# Editing a nanobody against a Pluralibacter gergoviae PAAR protein

The target is a PAAR domain-containing protein from Pluralibacter gergoviae.

Target sequence: MPAIICLGDVTTHGGEIVSVSSTMFIDGIQVALIGDIVSCPIHGSNKIIEGAISTQENGMAVVVENCLTECGSKVISLQHHALVEE

Starting nanobody, numbered sequentially along the chain: QVQLVESGGGLVQPGGRLRLSCAASGFTSSIIVMQWYRQSPGTERELVAAIVIYNGITDYGDSVKGRFTISRDNAKTTVYLEMNSLKPEDTATYYCSATVRRRLYWGRGTQVTVSS

In silico complex, binder last:
Amino acid sequence: MPAIICLGDVTTHGGEIVSVSSTMFIDGIQVALIGDIVSCPIHGSNKIIEGAISTQENGMAVVVENCLTECGSKVISLQHHALVEE
Amino acid sequence: QVQLVESGGGLVQPGGRLRLSCAASGFTSSIIVMQWYRQSPGTERELVAAIVIYNGITDYGDSVKGRFTISRDNAKTTVYLEMNSLKPEDTATYYCSATVRRRLYWGRGTQVTVSS
Repeated sequence: MPAIICLGDVTTHGGEIVSVSSTMFIDGIQVALIGDIVSCPIHGSNKIIEGAISTQENGMAVVVENCLTECGSKVISLQHHALVEE
Repeated sequence: QVQLVESGGGLVQPGGRLRLSCAASGFTSSIIVMQWYRQSPGTERELVAAIVIYNGITDYGDSVKGRFTISRDNAKTTVYLEMNSLKPEDTATYYCSATVRRRLYWGRGTQVTVSS
């Protein structure tokens, strides 16, 4: 399963997930759902538009690595990369 | 001291080729994504290409798809931009950037000029 995306994770455009609406946490960090907000340094605030169909909260899919945002960026997990650094 | 150093820019004729390099050094945390952006005078900085360092996933701006290729050096934190079929519209300062944790670092840029 691809890495689950959480608040503060980044995008291929150098952006960051800045607002999330779920009640789920991974290692104390709130999980992102479709419709949650990224801040892109080039394109401004926009929404995450893809998620994993199999995993939902209140009908909104959980966002996983490589899901698209409205501005065309892809979301990338910081949690996964921190483990790879070691 | 963290650095992003671009190289390979220059003057080239339309239809020509260039290869840009960006060498990253001095970073104590892993680089997550490296990007190429470009900017012409009077325009917004636009994404050219991005590569996720650990798995090689790429992203390209619409205006360069099929003509430019981003790649990485697995042994070092260096990325390349192969630019083919260059057009006058590609004339810009090309900036390397790196996403490290939640911070975006920029290089100083290298000039690419496409003209006869």

All structures and outcomes here are computed, and none has been measured in the lab.

## 1. Asp59 to Ala

Changing the nanobody's Asp59 to Ala gives a poorer predicted binder than the starting design, our first reference. This CDR2 aspartate hydrogen bonds to target Thr12, which a methyl group cannot do. The mutant has no reliable pose, suggesting that the polar link helps anchor the complex.

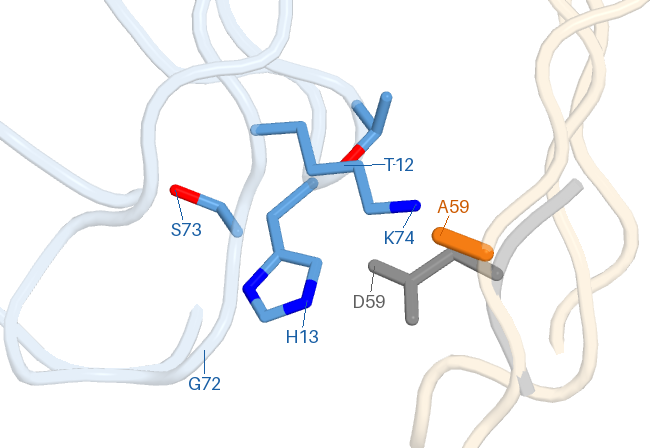
Asp59 to Ala near target Thr12, His13 and Lys74, with the old side chain gray, the new one orange and target residues blue. In every panel, a dashed line is a polar contact in that particular model; the discussion ignores those that don't recur across predictions.

## 2. Ser30 to His

With Ser30 to His in CDR1, predicted binding is about the same. Serine hydrogen bonds to target Glu85, whereas histidine bonds to the Val84 backbone and rests against Val84 and Glu85. It looks like an even trade, and Ser30 stays.

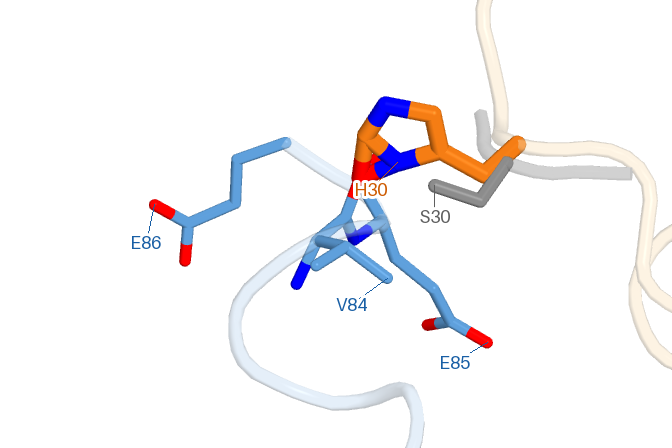
Ser30 to His beside target Val84, Glu85 and Glu86.

## 3. Tyr54 to Phe, Leu104 to Ser

Tyr54 to Phe together with Leu104 to Ser makes a poorer predicted binder. In CDR2, Tyr54 hydrogen bonds to target Glu65 and His80 and lies against His80 and His81. Phenylalanine lacks the hydroxyl and only grazes His81. In CDR3, the small serine gives up most of leucine's contact with target Gly14.

Nearby contacts shift too, and the backbone bonds from binder Thr58 to target Lys74 and binder Arg102 to target Gly8 disappear. Either edit could be responsible, and neither is kept.

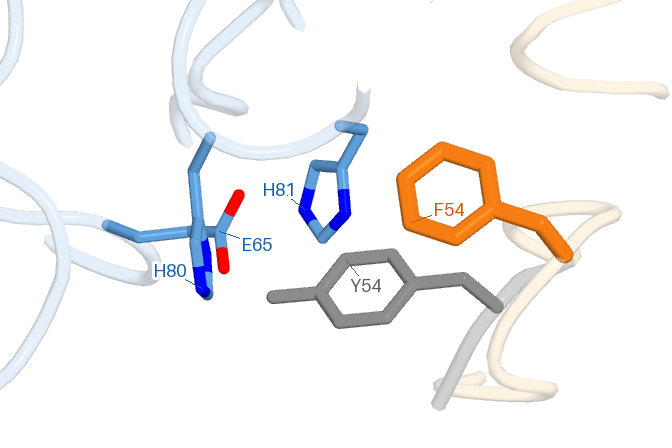
Tyr54 to Phe with target Glu65, His80 and His81.

## 4. Val33 to Ala, Tyr54 to Arg

The mutant combining Val33 to Ala and Tyr54 to Arg is also a poorer predicted binder. Val33 in CDR1 normally sits against target Thr12, and alanine offers less surface to do so. Arginine replaces the ring beside target His80 and His81 with a flexible, charged chain. No dependable pose emerges to separate these effects, so the reference stands.

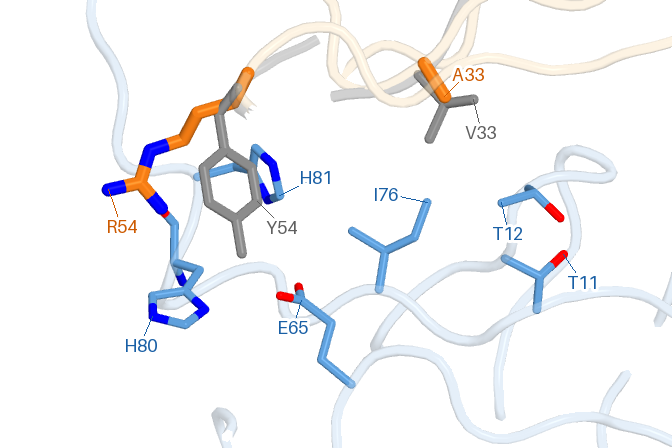
Val33 to Ala and Tyr54 to Arg with target Thr12, Glu65, His80 and His81.

## 5. Asp59 to Asn, Leu104 to Asn

Asp59 to Asn plus Leu104 to Asn yields a better predicted binder. Where aspartate bonded only to target Thr12, Asn59 bonds to Thr12, His13 and the Gly72 backbone, and also nestles against Thr12. Asn104 keeps leucine's contact with target Gly14 and adds a hydrogen bond to its backbone.

Amides both donate and accept hydrogen bonds, which plausibly suits these exposed backbone groups. The credit belongs to the pair, and this mutant becomes the reference.

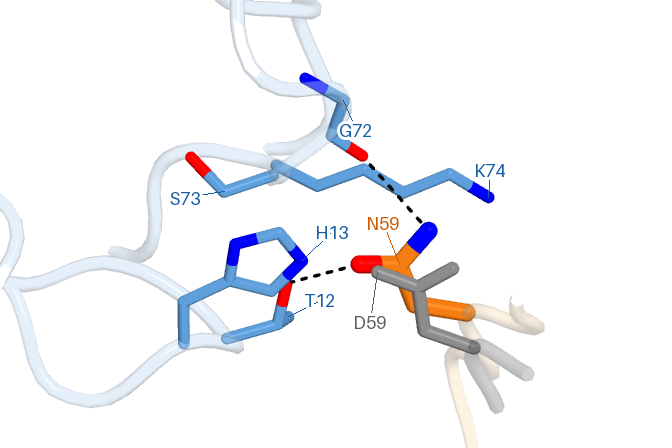
Asp59 to Asn among target Thr12, His13, Gly72 and Lys74.

## 6. Tyr54 to Arg, Asn104 to Leu

Pairing Tyr54 to Arg with Asn104 to Leu produces a far poorer predicted binder. The edits remove the ring that rests on target His81 and the amide that bonds to the Gly14 backbone, and the model cannot place the mutant with confidence. Both mutants carrying Arg54 have now lost ground, though each had a second edit. The reference is unchanged.

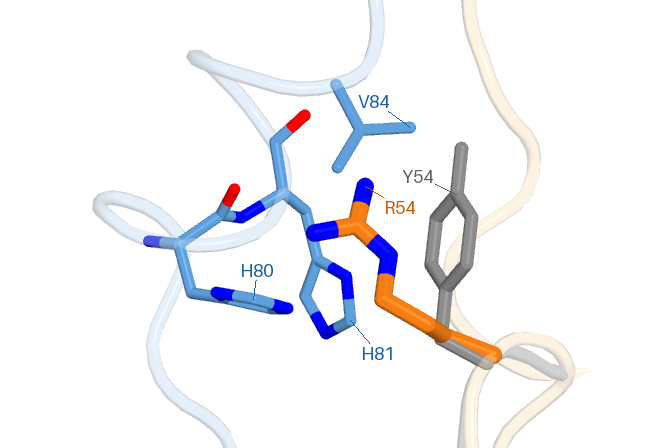
Tyr54 to Arg, laid onto the reference pose, near target His80, His81 and Val84.

## 7. Asn59 to Trp, Arg102 to Ile

A far poorer predicted binder results from Asn59 to Trp with Arg102 to Ile. Tryptophan is probably too bulky to reproduce asparagine's bonds around target Thr12. In CDR3, Arg102 forms a salt bridge with target Glu16, bonds to the Gly8 backbone and touches Leu78, and an isoleucine side chain can supply neither polar link. The pose becomes uncertain, and both edits are dropped.

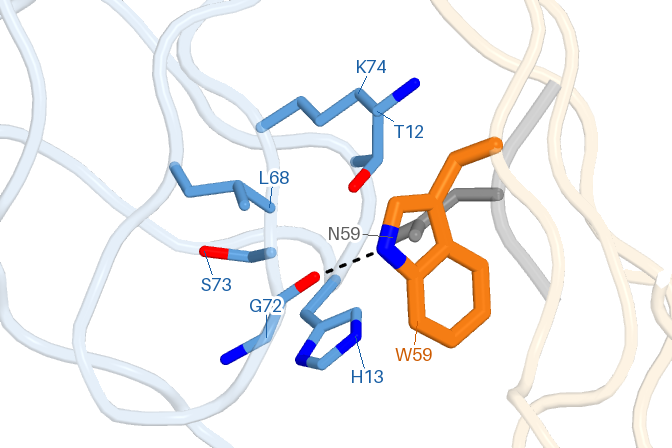
Asn59 to Trp with target Thr12, His13, Gly72 and Lys74.

## 8. Asn55 to Asp

Asn55 to Asp, on its own, makes a far poorer predicted binder. This CDR2 asparagine hydrogen bonds to target Glu65. Aspartate has nearly the same shape, but it loses the donor group and puts a negative charge beside another. Repulsion is the likely reason that no convincing pose remains, and Asn55 stays.

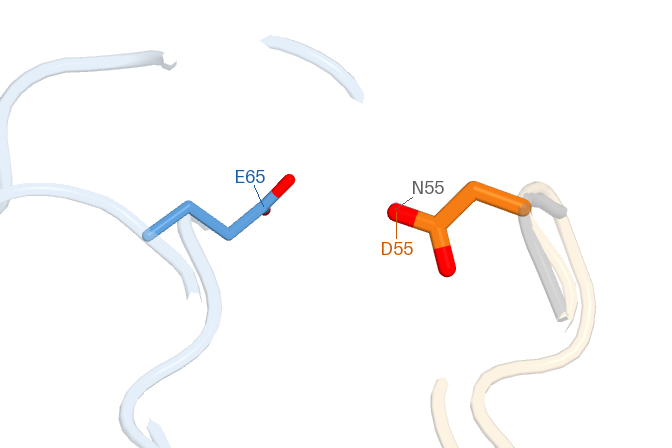
Asn55 to Asp, laid onto the reference pose, beside target Glu65.

## 9. Gln35 to Arg, Asn104 to Glu

With Gln35 to Arg and Asn104 to Glu, the nanobody is a far poorer predicted binder. Gln35 in CDR1 bonds to the target's Thr12 backbone, and Asn104 to its Gly14 backbone. Longer, charged side chains may not fit so close to the main chain, and glutamate cannot normally donate a hydrogen bond. Without a trustworthy pose this remains inference, and both amides are retained.

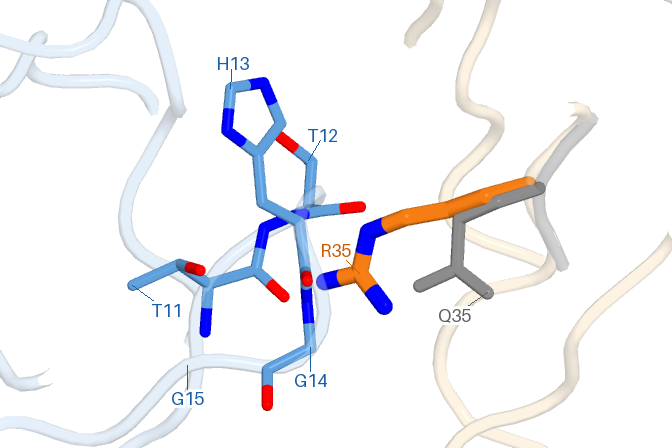
Gln35 to Arg, laid onto the reference pose, along target Thr11 to Gly15.

## 10. Ile32 to Val, Arg101 to Ser

Ile32 to Val with Arg101 to Ser leaves predicted binding essentially level. Ile32 in CDR1 touches target Leu78 and His81, while the shorter valine keeps only His81. At CDR3 position 101, arginine and serine alike just brush target Val10 and Leu78. The trimming seems tolerated but is not carried forward.

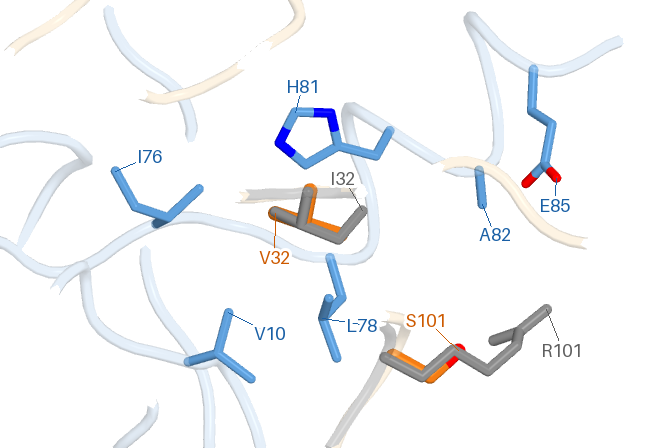
Ile32 to Val and Arg101 to Ser near target Val10, Leu78 and His81.

## 11. Val52 to Ala

The single edit Val52 to Ala gives a better predicted binder. Either side chain at this CDR2 position contacts target Ile76, but with alanine, binder Ile57 also reaches Ile76 and binder Ile32 reaches target Val10. Removing two methyl groups may let the neighbors settle closer against these hydrophobic strand residues. This is the new reference.

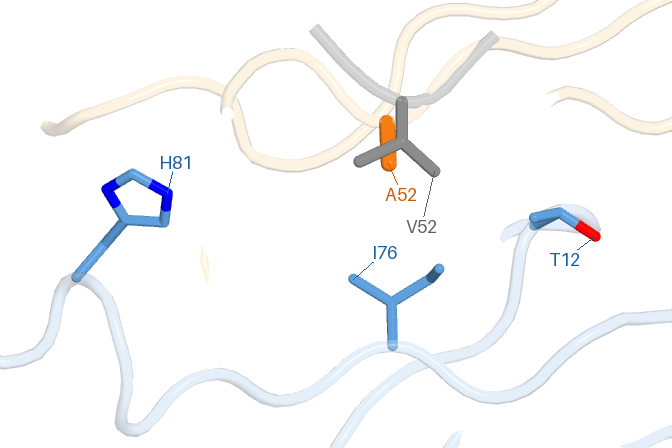
Val52 to Ala with target Thr12, Ile76 and His81.

## 12. Asn59 to Asp, Asn104 to Leu

Reverting Asn59 to Asp and Asn104 to Leu makes a poorer predicted binder. Asp59 still bonds to target Thr12 and His13 but loses the Gly72 backbone bond and a contact with Lys74. Leu104 touches target Gly14 and Pro41 but cannot form asparagine's hydrogen bond. Elsewhere, binder Arg102 gains target Leu78 while binder Ile32 loses Val10. The asparagine pair again comes out ahead and stays in place.

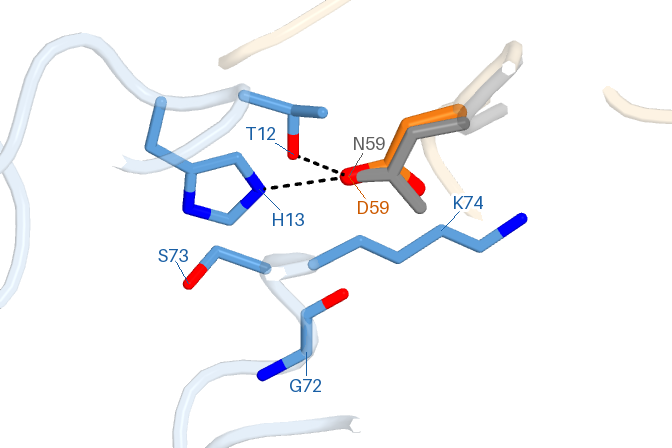
Asn59 to Asp with target Thr12, His13, Gly72 and Lys74.

## 13. Tyr54 to Asp, Asn59 to Ser

Tyr54 to Asp alongside Asn59 to Ser is a poorer predicted binder. Asp54 maintains tyrosine's contact with target His81 and even adds a hydrogen bond to it. The shorter Ser59 keeps only the Thr12 bond, giving up target His13, Gly72 and Lys74, and binder Ile32 again slips off Val10. The new bond apparently does not cover the losses, so neither edit is adopted.

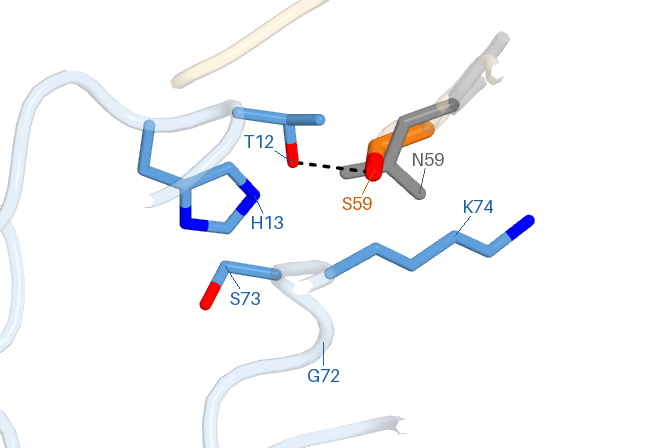
Asn59 to Ser near target Thr12, His13, Gly72 and Lys74.

## 14. Ile32 to Gly

Ile32 to Gly alone turns the reference into a far poorer predicted binder. Isoleucine lies against target Val10 and Leu78, whereas glycine only skims Ile76 and Leu78. Binder Asn104 also loses its close fit against target Gly14. Lost hydrophobic contact and a looser CDR1 may both contribute in this background, and the edit is set aside.

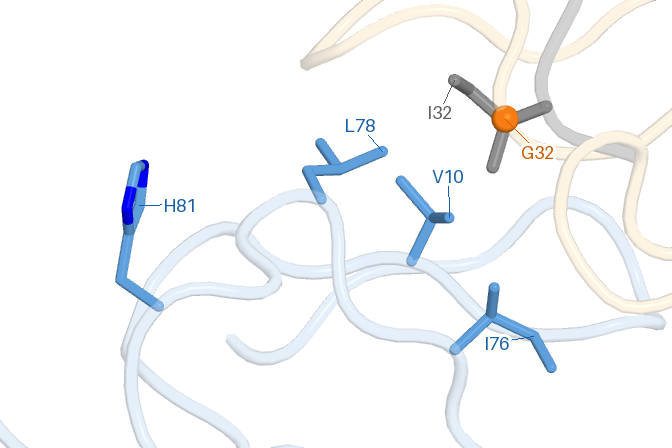
Ile32 to Gly with target Val10, Ile76, Leu78 and His81.

## 15. Ser30 to Lys

Ser30 to Lys is neither a better nor a poorer predicted binder to any clear degree. Serine's hydrogen bond to target Glu85 goes, and lysine finds no lasting partner despite its complementary charge. That bond appears dispensable, though the reference keeps Ser30.

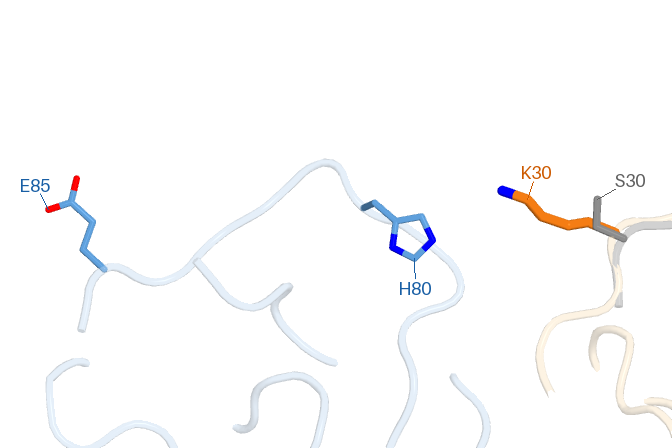
Ser30 to Lys near target His80 and Glu85.

## 16. Ile32 to Gly, Asn59 to Asp

Combining Ile32 to Gly with Asn59 to Asp gives a better predicted binder. Gly32 trades isoleucine's contacts with target Val10 and Leu78 for glancing ones with those residues, Ile76 and His81. Asp59 holds on to target Thr12 but loses His13, Gly72 and Lys74.

These contacts do not explain the gain. Gly32 fared far worse in mutant 14, which differs only in having Asn59, so the effect of one position seems to depend on the other. Both edits are kept.

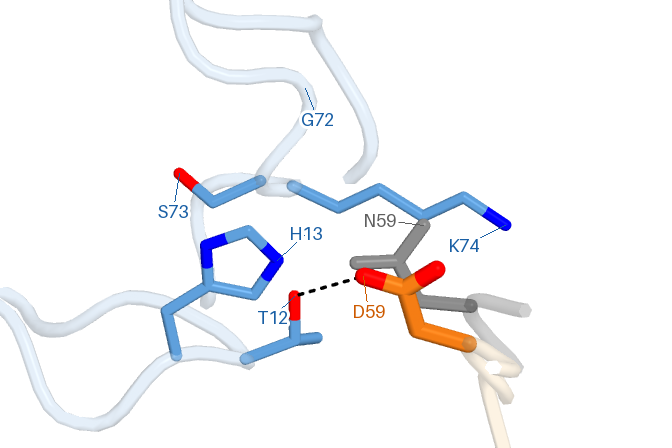
Asn59 to Asp among target Thr12, His13, Gly72 and Lys74.

## What the predictions favor against this target

Mutant 16 is the best design overall, a far better predicted binder than the start, with a confidently modelled interface. Position 59 is back to aspartate, so the net edits are Ile32 to Gly, Val52 to Ala and Leu104 to Asn.

Final sequence: QVQLVESGGGLVQPGGRLRLSCAASGFTSSIGVMQWYRQSPGTERELVAAIAIYNGITDYGDSVKGRFTISRDNAKTTVYLEMNSLKPEDTATYYCSATVRRRNYWGRGTQVTVSS

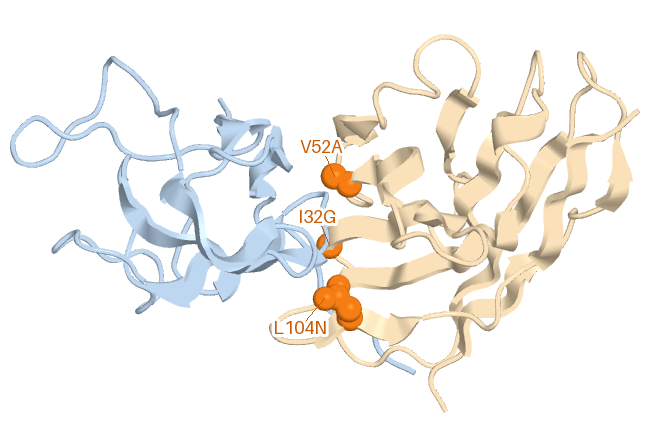
The final complex, with the target pale blue, the nanobody pale orange and the side chains that differ from the start as orange spheres.

The predictions favor close, polar recognition of target Thr12, His13 and Gly14. Binder Gln35, framework Tyr37 and Asn104 bond to the backbone of these three residues in turn, while Val33 and Ala50 flank Thr12. Position 59 does best with a compact hydrogen-bonding side chain: Asn in the Ile32 designs tested, and Asp when paired with Gly32.

Around target Ile76, the models prefer a small Ala52, which appears to let binder Ile57 close in. Binder Thr58 adds a backbone bond to target Lys74, Tyr54 sets its ring against His80 and His81, and the neutral Asn55 bonds to Glu65. Position 30 is forgiving.

The clearest things to avoid are a negative charge at 55 and Gly32 combined with Asn59, followed by Ala59. Replacing Tyr54, putting Trp at 59, or placing long charged residues at 35 and 104 also looks unfavorable, although those edits were tested only in pairs. The same caveat applies to replacing Arg102, whose salt bridge is no longer evident in the final model.